# Mutations in a nanobody against a ribonuclease P protein

The target is the ribonuclease P protein component from the Parcubacteria group.

Target sequence: MISKNRRIPRELFKPLLESRKYFNSAHFSLRIAKAETPRLTISVSKKVSKKAVVRNKIRRRVYSAVHNLMPELSDNLFLLIAKAGSENIKGQDLKDELVELLKKV

Starting nanobody, numbered sequentially along the chain: QVQLVESGGGLVQAGGSLRLSCAASGITISNIDVGWYRQAPGKERELVAGIVDALDRPYYADSVKGRFTISRDNAKNTVYLQMNSLKPEDTAVYYCAAPREGSSTWDYWGQGTQVTVSS

This is the structural model for those sequences.
Amino acid sequence: MISKNRRIPRELFKPLLESRKYFNSAHFSLRIAKAETPRLTISVSKKVSKKAVVRNKIRRRVYSAVHNLMPELSDNLFLLIAKAGSENIKGQDLKDELVELLKKV
Amino acid sequence: QVQLVESGGGLVQAGGSLRLSCAASGITISNIDVGWYRQAPGKERELVAGIVDALDRPYYADSVKGRFTISRDNAKNTVYLQMNSLKPEDTAVYYCAAPREGSSTWDYWGQGTQVTVSS
């Protein structure tokens, strides 16, 4: 089951710190760690926007864009990290960017 | 030139506290992962605490959870490890570590600081 919770379970923090594989797109970074089941989450820090409503909007857009991709994810944790400017991408452009980014795995 | 310098180790009685510092130069620790490792004699080096830069919460090993606290002071470019309720099992050389930009490994390590906890 893929989690939408921002909080990553403790057992996945160590693999993230020890794997630290990064992939990039224009508006996001993607970080991967091995996991028993696929998980995808999006981190949007205050460095992107100090406004919680903006950060939540980015999260909602990302989860909507990747919803149909969830069953195809490999047995990894997929941590998406929003970059500055990510509030400006939406719709099909966002989906295309995220599909391309996820394929790099 | 990147340099990580640990300090704050020493000899302390069980139940005591120490605060370790890792001062960084040549790299900005506010934008990267950081970690504290320890190595006891005859044992492999183990990750005891770390910060995934993109996340709100640090990682702690089960053996130190609730007793150790990792933090950063970005103005001083320094990472801290507050160690409370110390046990003899915490005796080790403690190292801070940071990655090179874009790296999948811990590329930079300090020289280590000895922590010795007497019973």
């Amino acid at each position: 089951m893929i989690s939408k919770n921002r909080r990553i379970p403790r057992e996945l923090f160590k693999p993230l710190l020890e794997s630290r594989k990064y992939f990039n797109s224009a508006h996001f970074s993607l970080r991967i760690a091995k996991a028993e089941t696929p998980r995808l989450t999006i981190s949007v820090s205050k460095k992107v926007s100090k406004k919680a409503v903006v950060r939540n909007k980015i999260r909602r857009r990302v989860y909507s864009a990747v919803h149909n991709l969830m069953p195809e994810l490999s047995d990894n944790l997929f941590l998406l990290i929003a970059k500055a400017g990510s509030e400006n991408i939406k719709g099909q452009d966002l989906k295309d960017e995220l599909v391309e980014l996820l394929k790099k795995v | 030139q990147v340099q990580l310098v640990e300090s704050g180790g020493g000899l302390v009685q069980a139940g005591g506290s120490l605060r370790l510092s890792c001062a960084a130069s040549g790299i900005t620790i506010s934008n990267i992962d950081v970690g504290w490792y320890r190595q006891a004699p005859g044992k492999e080096r183990e990750l005891v605490a770390g910060i995934v830069d993109a996340l709100d919460r640090p990682y702690y090993a089960d053996s130190v959870k609730g007793r150790f606290t990792i933090s950063r002071d970005n103005a001083k470019n320094t990472v801290y490890l507050q160690m409370n309720s110390l046990k003899p099992e915490d005796t080790a050389v403690y190292y801070c570590a940071a990655p090179r930009e874009g790296s999948s490994t811990w590329d930079y390590w300090g020289q280590g600081t000895q922590v010795t906890v007497s019973s």

Nothing here has been measured; the structures and the effects on binding are all computed predictions.

1. Were the binder to take on D33F/Y59F, the predicted result would be a loss of binding. Its D33, in CDR1, forms a salt bridge with target R31 and lies against L17 and R20, while its Y59, in CDR2, rests on target F13, K14 and L17. The mutations remove a charge and a hydroxyl, and without a reliable pose their effects cannot be separated. The starting design remains the parent sequence, on which new variants are built.

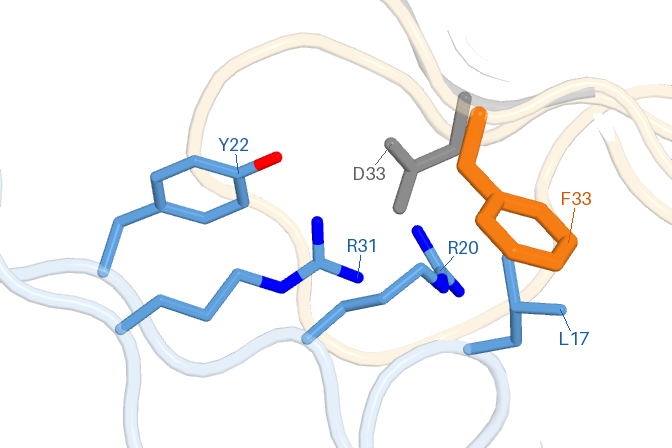
D33F laid onto the parent pose, with the old side chain gray, the new one orange, and target L17, R20, Y22 and R31 blue. Throughout, dashed lines are the polar contacts of just the one model drawn; the discussion ignores those that don't recur across predictions.

2. Following L55P/T105H, the modelled complex shows severely impaired binding. Binder L55, in CDR2, sits among the hydrophobic target residues I8, F13 and L79, and T105, in CDR3, makes a backbone hydrogen bond to target R20. Proline could both reduce that packing and distort the loop, though the new geometry is uncertain. Neither mutation is kept.

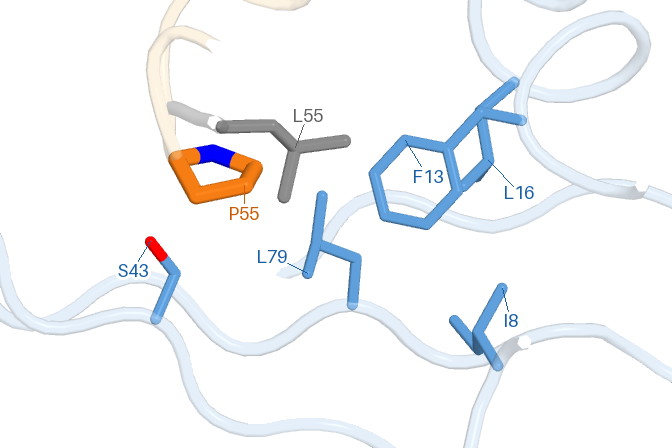
L55P beside target I8, F13, L16, S43 and L79.

3. With Y59E, the binder is predicted to hold the target far more loosely. No dependable pose emerges, but this single mutation isolates the position. A carboxylate is probably a poor replacement for a ring lying on target F13 and L17, even with the positive K14 nearby. The tyrosine stays.

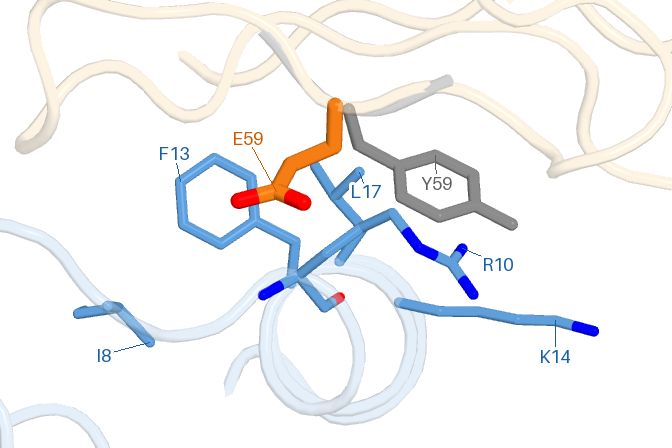
Y59E overlaid on the parent pose, near target R10, F13, K14 and L17.

4. Introducing I51N/R57F would be expected to cause a large loss of binding. In CDR2, I51 only grazes target L17, whereas R57 leans on target F13. A polar residue at 51 might unsettle the nanobody's own packing, or the rigid ring at 57 might fit badly. The variant cannot be placed with confidence and is dropped.

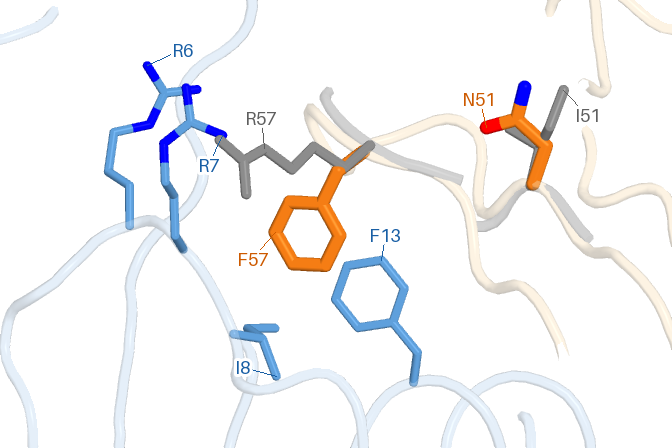
I51N/R57F superposed on the parent pose, with target R6, R7, I8 and F13.

5. After V52F/R57W, computed binding is much weaker, and the parent sequence stands. Binder V52 normally meets target L17, close to where R57 meets target F13. Both replacements add aromatic bulk to CDR2, so crowding is plausible, although there is no trustworthy structure to show it.

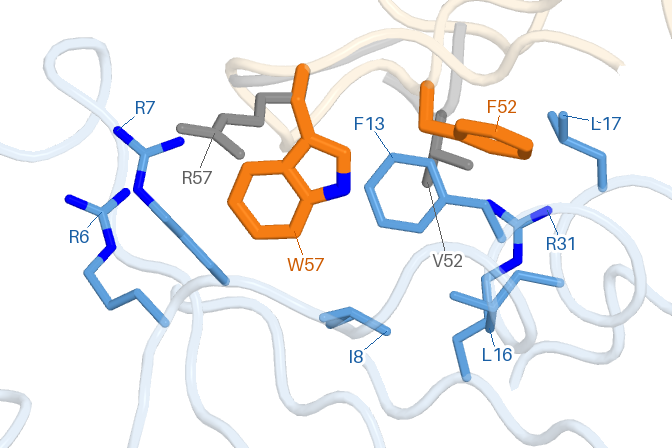
V52F/R57W on the parent pose, with target residues including F13, L16 and L17.

6. As for G50H/S103P, the binder is predicted to bind far less tightly. G50, in CDR2, brushes target L17, and S103, in CDR3, has a backbone hydrogen bond to target R20. Histidine needs room that glycine does not, and proline restricts the backbone. Either could matter, but the pose is unresolved, and both are discarded.

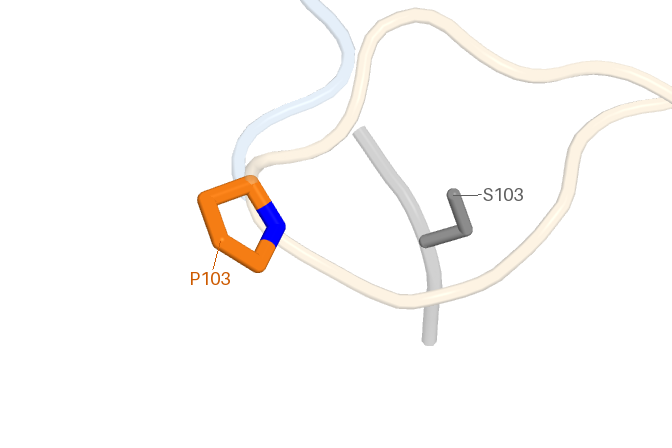
S103P laid onto the parent pose, with no target residue near enough to draw.

7. Were the binder to carry Y59L/S103F, predicted binding would fall. Its L59 still reaches target F13, K14 and L17, but F103 gives up the hydrogen bond to target R20 and hardly engages Y22. Binder W106 also loses its packing on R20, and framework L47 moves from target L17 to K14. These losses apparently outweigh the separation of binder K65 from the like-charged target R10, and the parent sequence is retained.

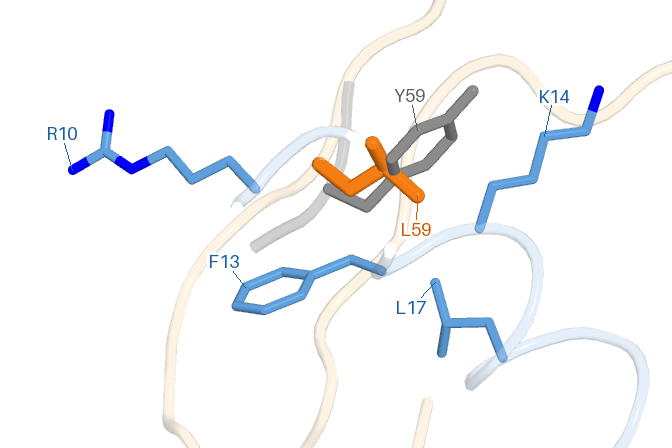
Y59L against target R10, F13, K14 and L17.

8. Following P58T/S104P, the modelled complex shows improved binding. Binder position 58 only skims target F13 before and after. In CDR3, however, the glancing contacts of S104 give way to a proline seated on target R20 and Y22. Binder N31 gains packing on target K47, and V52 on target F13, while P99, S103 and W106 of CDR3 lose contacts with R20. Proline may supply both a packing surface and a stiffer loop, though its contribution is not isolated. This variant becomes the parent sequence.

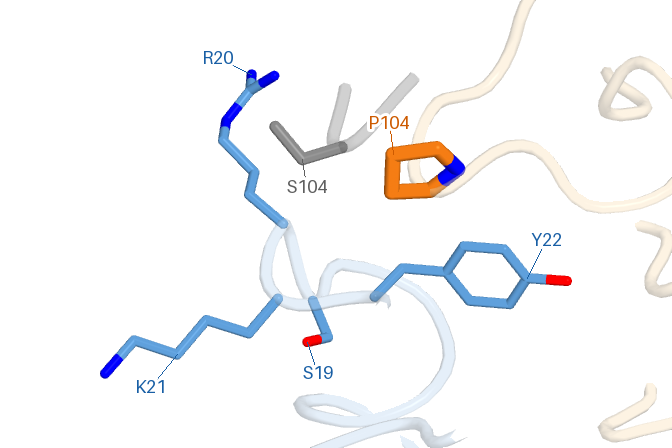
S104P alongside target S19, R20, K21 and Y22.

9. With V52F/W106F, the binder is expected to hold the target much more loosely. Its V52 now touches target F13 and L17, and W106, in CDR3, both rests on L17 and hydrogen-bonds to its backbone. Phenylalanine cannot donate that bond and may be too large at 52. The model settles on no clear pose, and the pair is set aside.

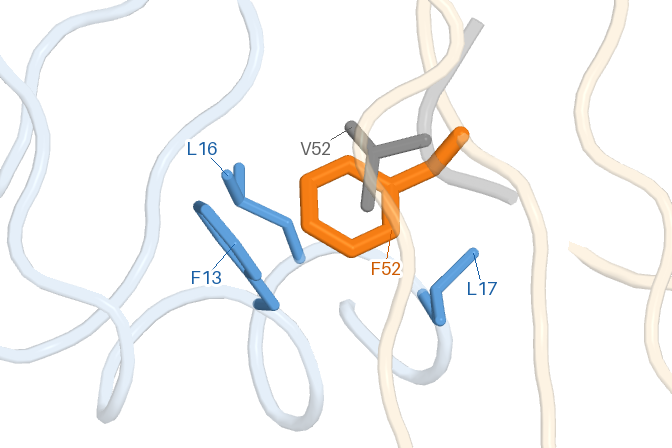
V52F overlaid on the parent pose, beside target F13, L16 and L17.

10. Making Y59D would bring a large predicted loss of binding, so it is not adopted. The new contacts are uncertain, but aspartate is short and charged, and presumably cannot cover target F13, K14 and L17 as tyrosine does. This agrees with the glutamate result.

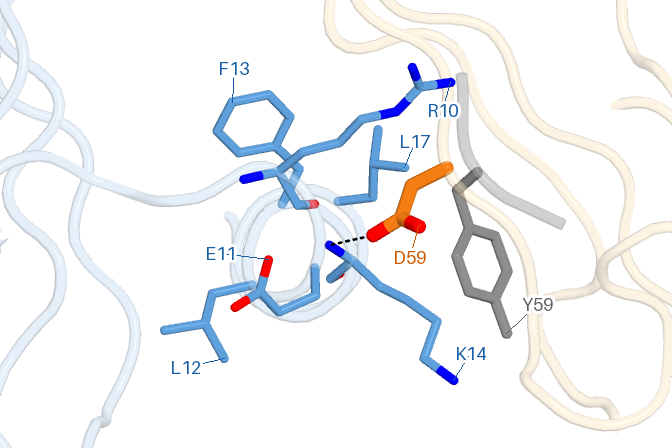
Y59D with target residues including R10, F13, K14 and L17.

11. After L55Y/G102N, the complex shows greatly weakened binding in the model. Tyrosine may overfill the space binder L55 occupies among target I8, F13 and L79. Binder G102 makes a backbone hydrogen bond to target Y22, perhaps in a conformation that suits glycine. No firm pose distinguishes these explanations, and neither mutation goes forward.

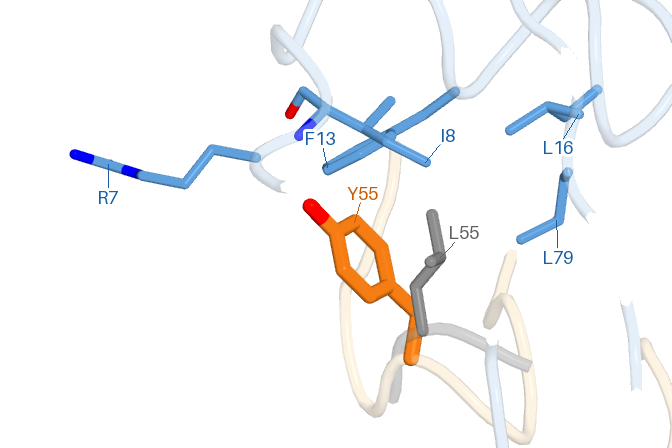
L55Y superposed on the parent pose, near target I8, F13, L16 and L79.

12. In the case of D33Q, predicted binding is far weaker. Glutamine can hydrogen-bond but lacks the charge with which binder D33 pairs with target R31, next to L17. Its placement is unreliable, but lost charge and added length are both reasonable suspects. Aspartate is retained.

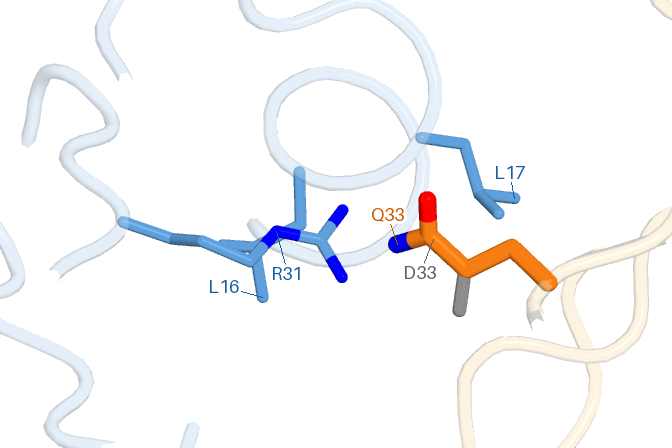
D33Q on the parent pose, with target L16, L17 and R31.

13. Were the binder to take on R57D/Y59D, the computed result would be a severe loss of binding. Its D57 turns a like-charge approach to target R10 into a salt bridge and still touches F13. But D59 keeps only target F13, letting go of K14 and L17. The pose shifts, costing binder N31 its packing on target K47, D33 its packing on target L17, and framework Y37 its hydrogen bond to target E18. The new ion pair evidently does not compensate, and the variant is dropped.

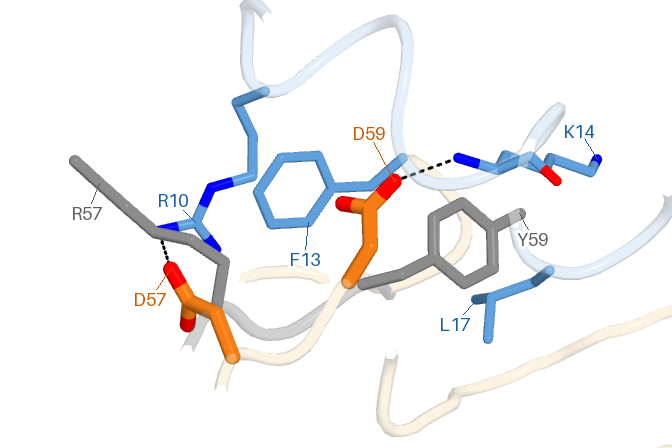
R57D/Y59D facing target R10, F13, K14 and L17.

14. Following Y59H/S103V, modelled binding is sharply impaired, leaving the parent sequence unchanged. Binder S103 by now scarcely reaches target Y22, so suspicion falls on the smaller, more polar ring replacing Y59 over target F13, K14 and L17. With the pose undetermined, an effect of valine on CDR3 remains possible.

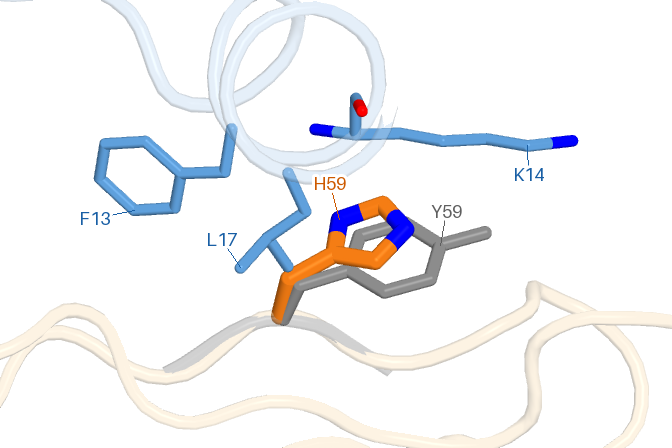
Y59H laid onto the parent pose, by target F13, K14 and L17.

15. With D33L, the binder is predicted to grip the target far more weakly. Leucine might suit target L17, but it cannot form the salt bridge to R31. Although no convincing pose results, this suggests that hydrophobic contact cannot stand in for aspartate, which stays.

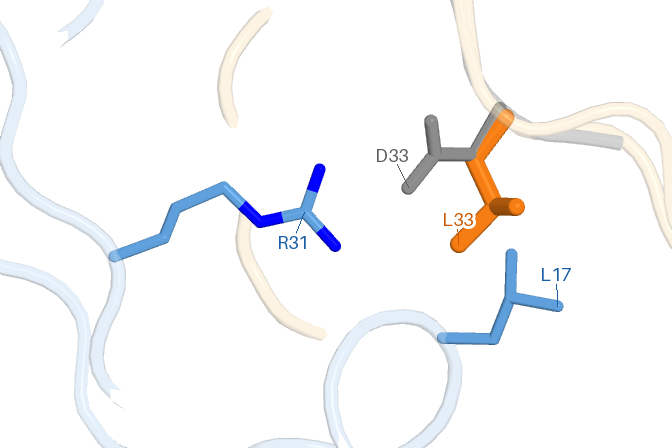
D33L overlaid on the parent pose, next to target L17 and R31.

16. Introducing L55W/E101Y would be expected to weaken binding greatly. Binder E101, in CDR3, has no persistent target contact, whereas L55 nestles against target I8, F13 and L79. An oversized indole is the simpler explanation, but the arrangement is uncertain and E101Y could act through the loop. Both are left behind.

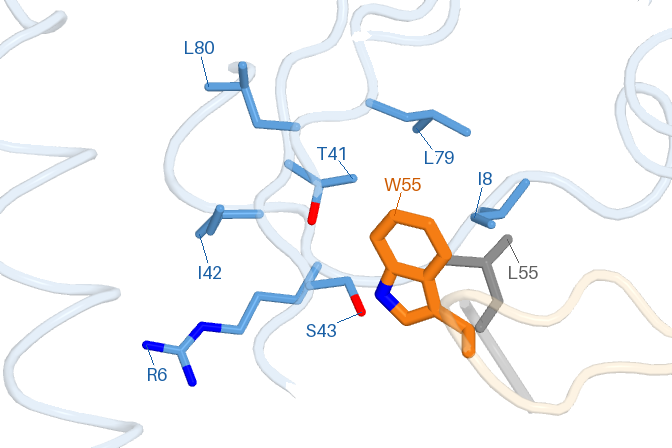
L55W among target residues including I8, S43 and L79.

17. After D33E/P104Y, computed binding falls steeply. Glutamate keeps the charge that pairs with target R31 but carries it farther out, while tyrosine replaces the compact proline on target R20 and Y22. The complex is too poorly defined to blame either alone, and the parent sequence stands.

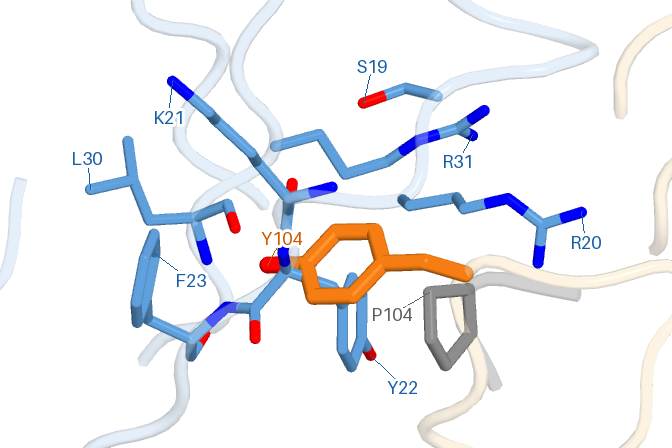
P104Y superposed on the parent pose, with target residues including R20, Y22 and R31.

18. As for T105G, the binder is predicted to bind much more tightly. T105 has no steady target contact in the parent sequence, whereas G105 forms a main-chain hydrogen bond with the backbone of target S19. Binder S103 gains packing on target Y22, and P104 on target R31. Binder W106 trades its hydrogen bond to the target L17 backbone for a backbone hydrogen bond to R20. Glycine's small size and freedom probably let CDR3 settle closer. T105G joins the parent sequence.

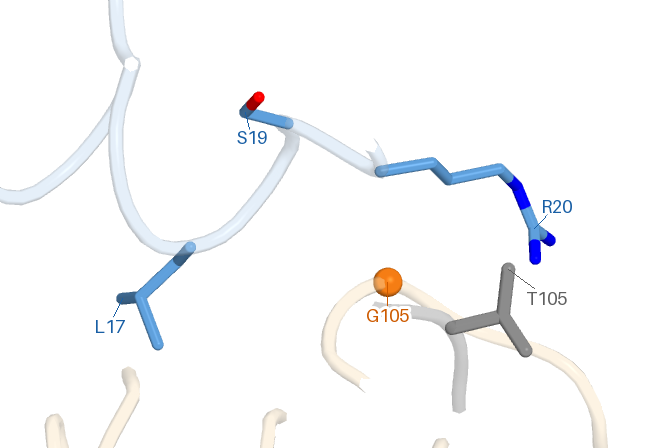
T105G near target L17, S19 and R20.

19. Were the binder to carry V52I/S103R, the predicted result would be an improvement in binding. Its I52 touches target F13, L16 and L17, as valine does in the parent sequence, and R103 lies on target Y22, as serine does. Binder W106 regains its hydrogen bond to the L17 backbone. The larger side chains may pack more fully, but their unchanged partners do not reveal which helps. Both are kept.

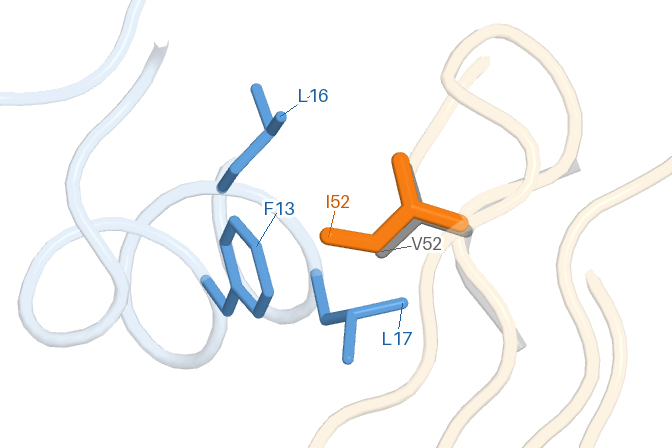
V52I against target F13, L16 and L17.

The best design is V52I/P58T/S103R/S104P/T105G, predicted to bind far better than the starting nanobody, with a confidently modelled interface.

Final sequence: QVQLVESGGGLVQAGGSLRLSCAASGITISNIDVGWYRQAPGKERELVAGIIDALDRTYYADSVKGRFTISRDNAKNTVYLQMNSLKPEDTAVYYCAAPREGRPGWDYWGQGTQVTVSS

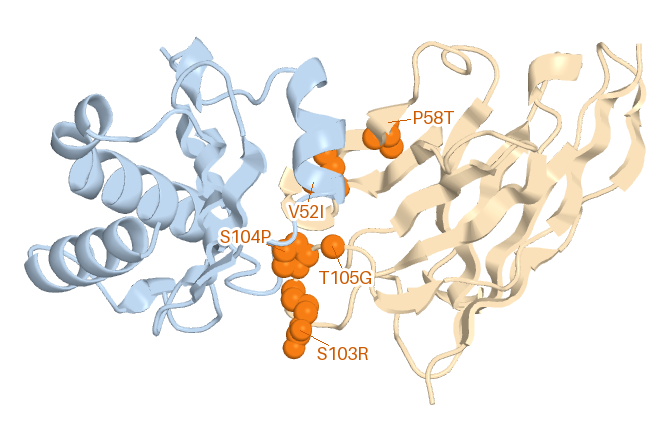
The whole final complex, with the target pale blue, the binder pale orange and the side chains that differ from the start as orange spheres.

The predictions favor a binder that covers the target's hydrophobic surface around F13 and L17 with closely fitted CDR2 side chains. That means tyrosine at 59, isoleucine or valine at 52, and leucine at 55, reaching target I8 and L79. Acids at 59 are strongly disfavored despite the basic target residues nearby. Aromatics at 52 or 55 also look best avoided, though they appear only alongside other mutations. The place for an acid is binder position 33, where aspartate pairs with target R31 and neither glutamine nor leucine substitutes.

In CDR3, the predictions favor a loop that lies close along target S19 to Y22. Glycine at 105, with its backbone bond to S19, gives the clearest individual gain. It is flanked by proline at 104, packed on target R20, Y22 and R31, and tryptophan at 106, which offers target L17 both a broad ring and a hydrogen bond, although the evidence for these neighbours comes from paired mutations. Overall, modelled binding benefits from backbone fit and modest changes in size, and suffers when established packing is traded for charge.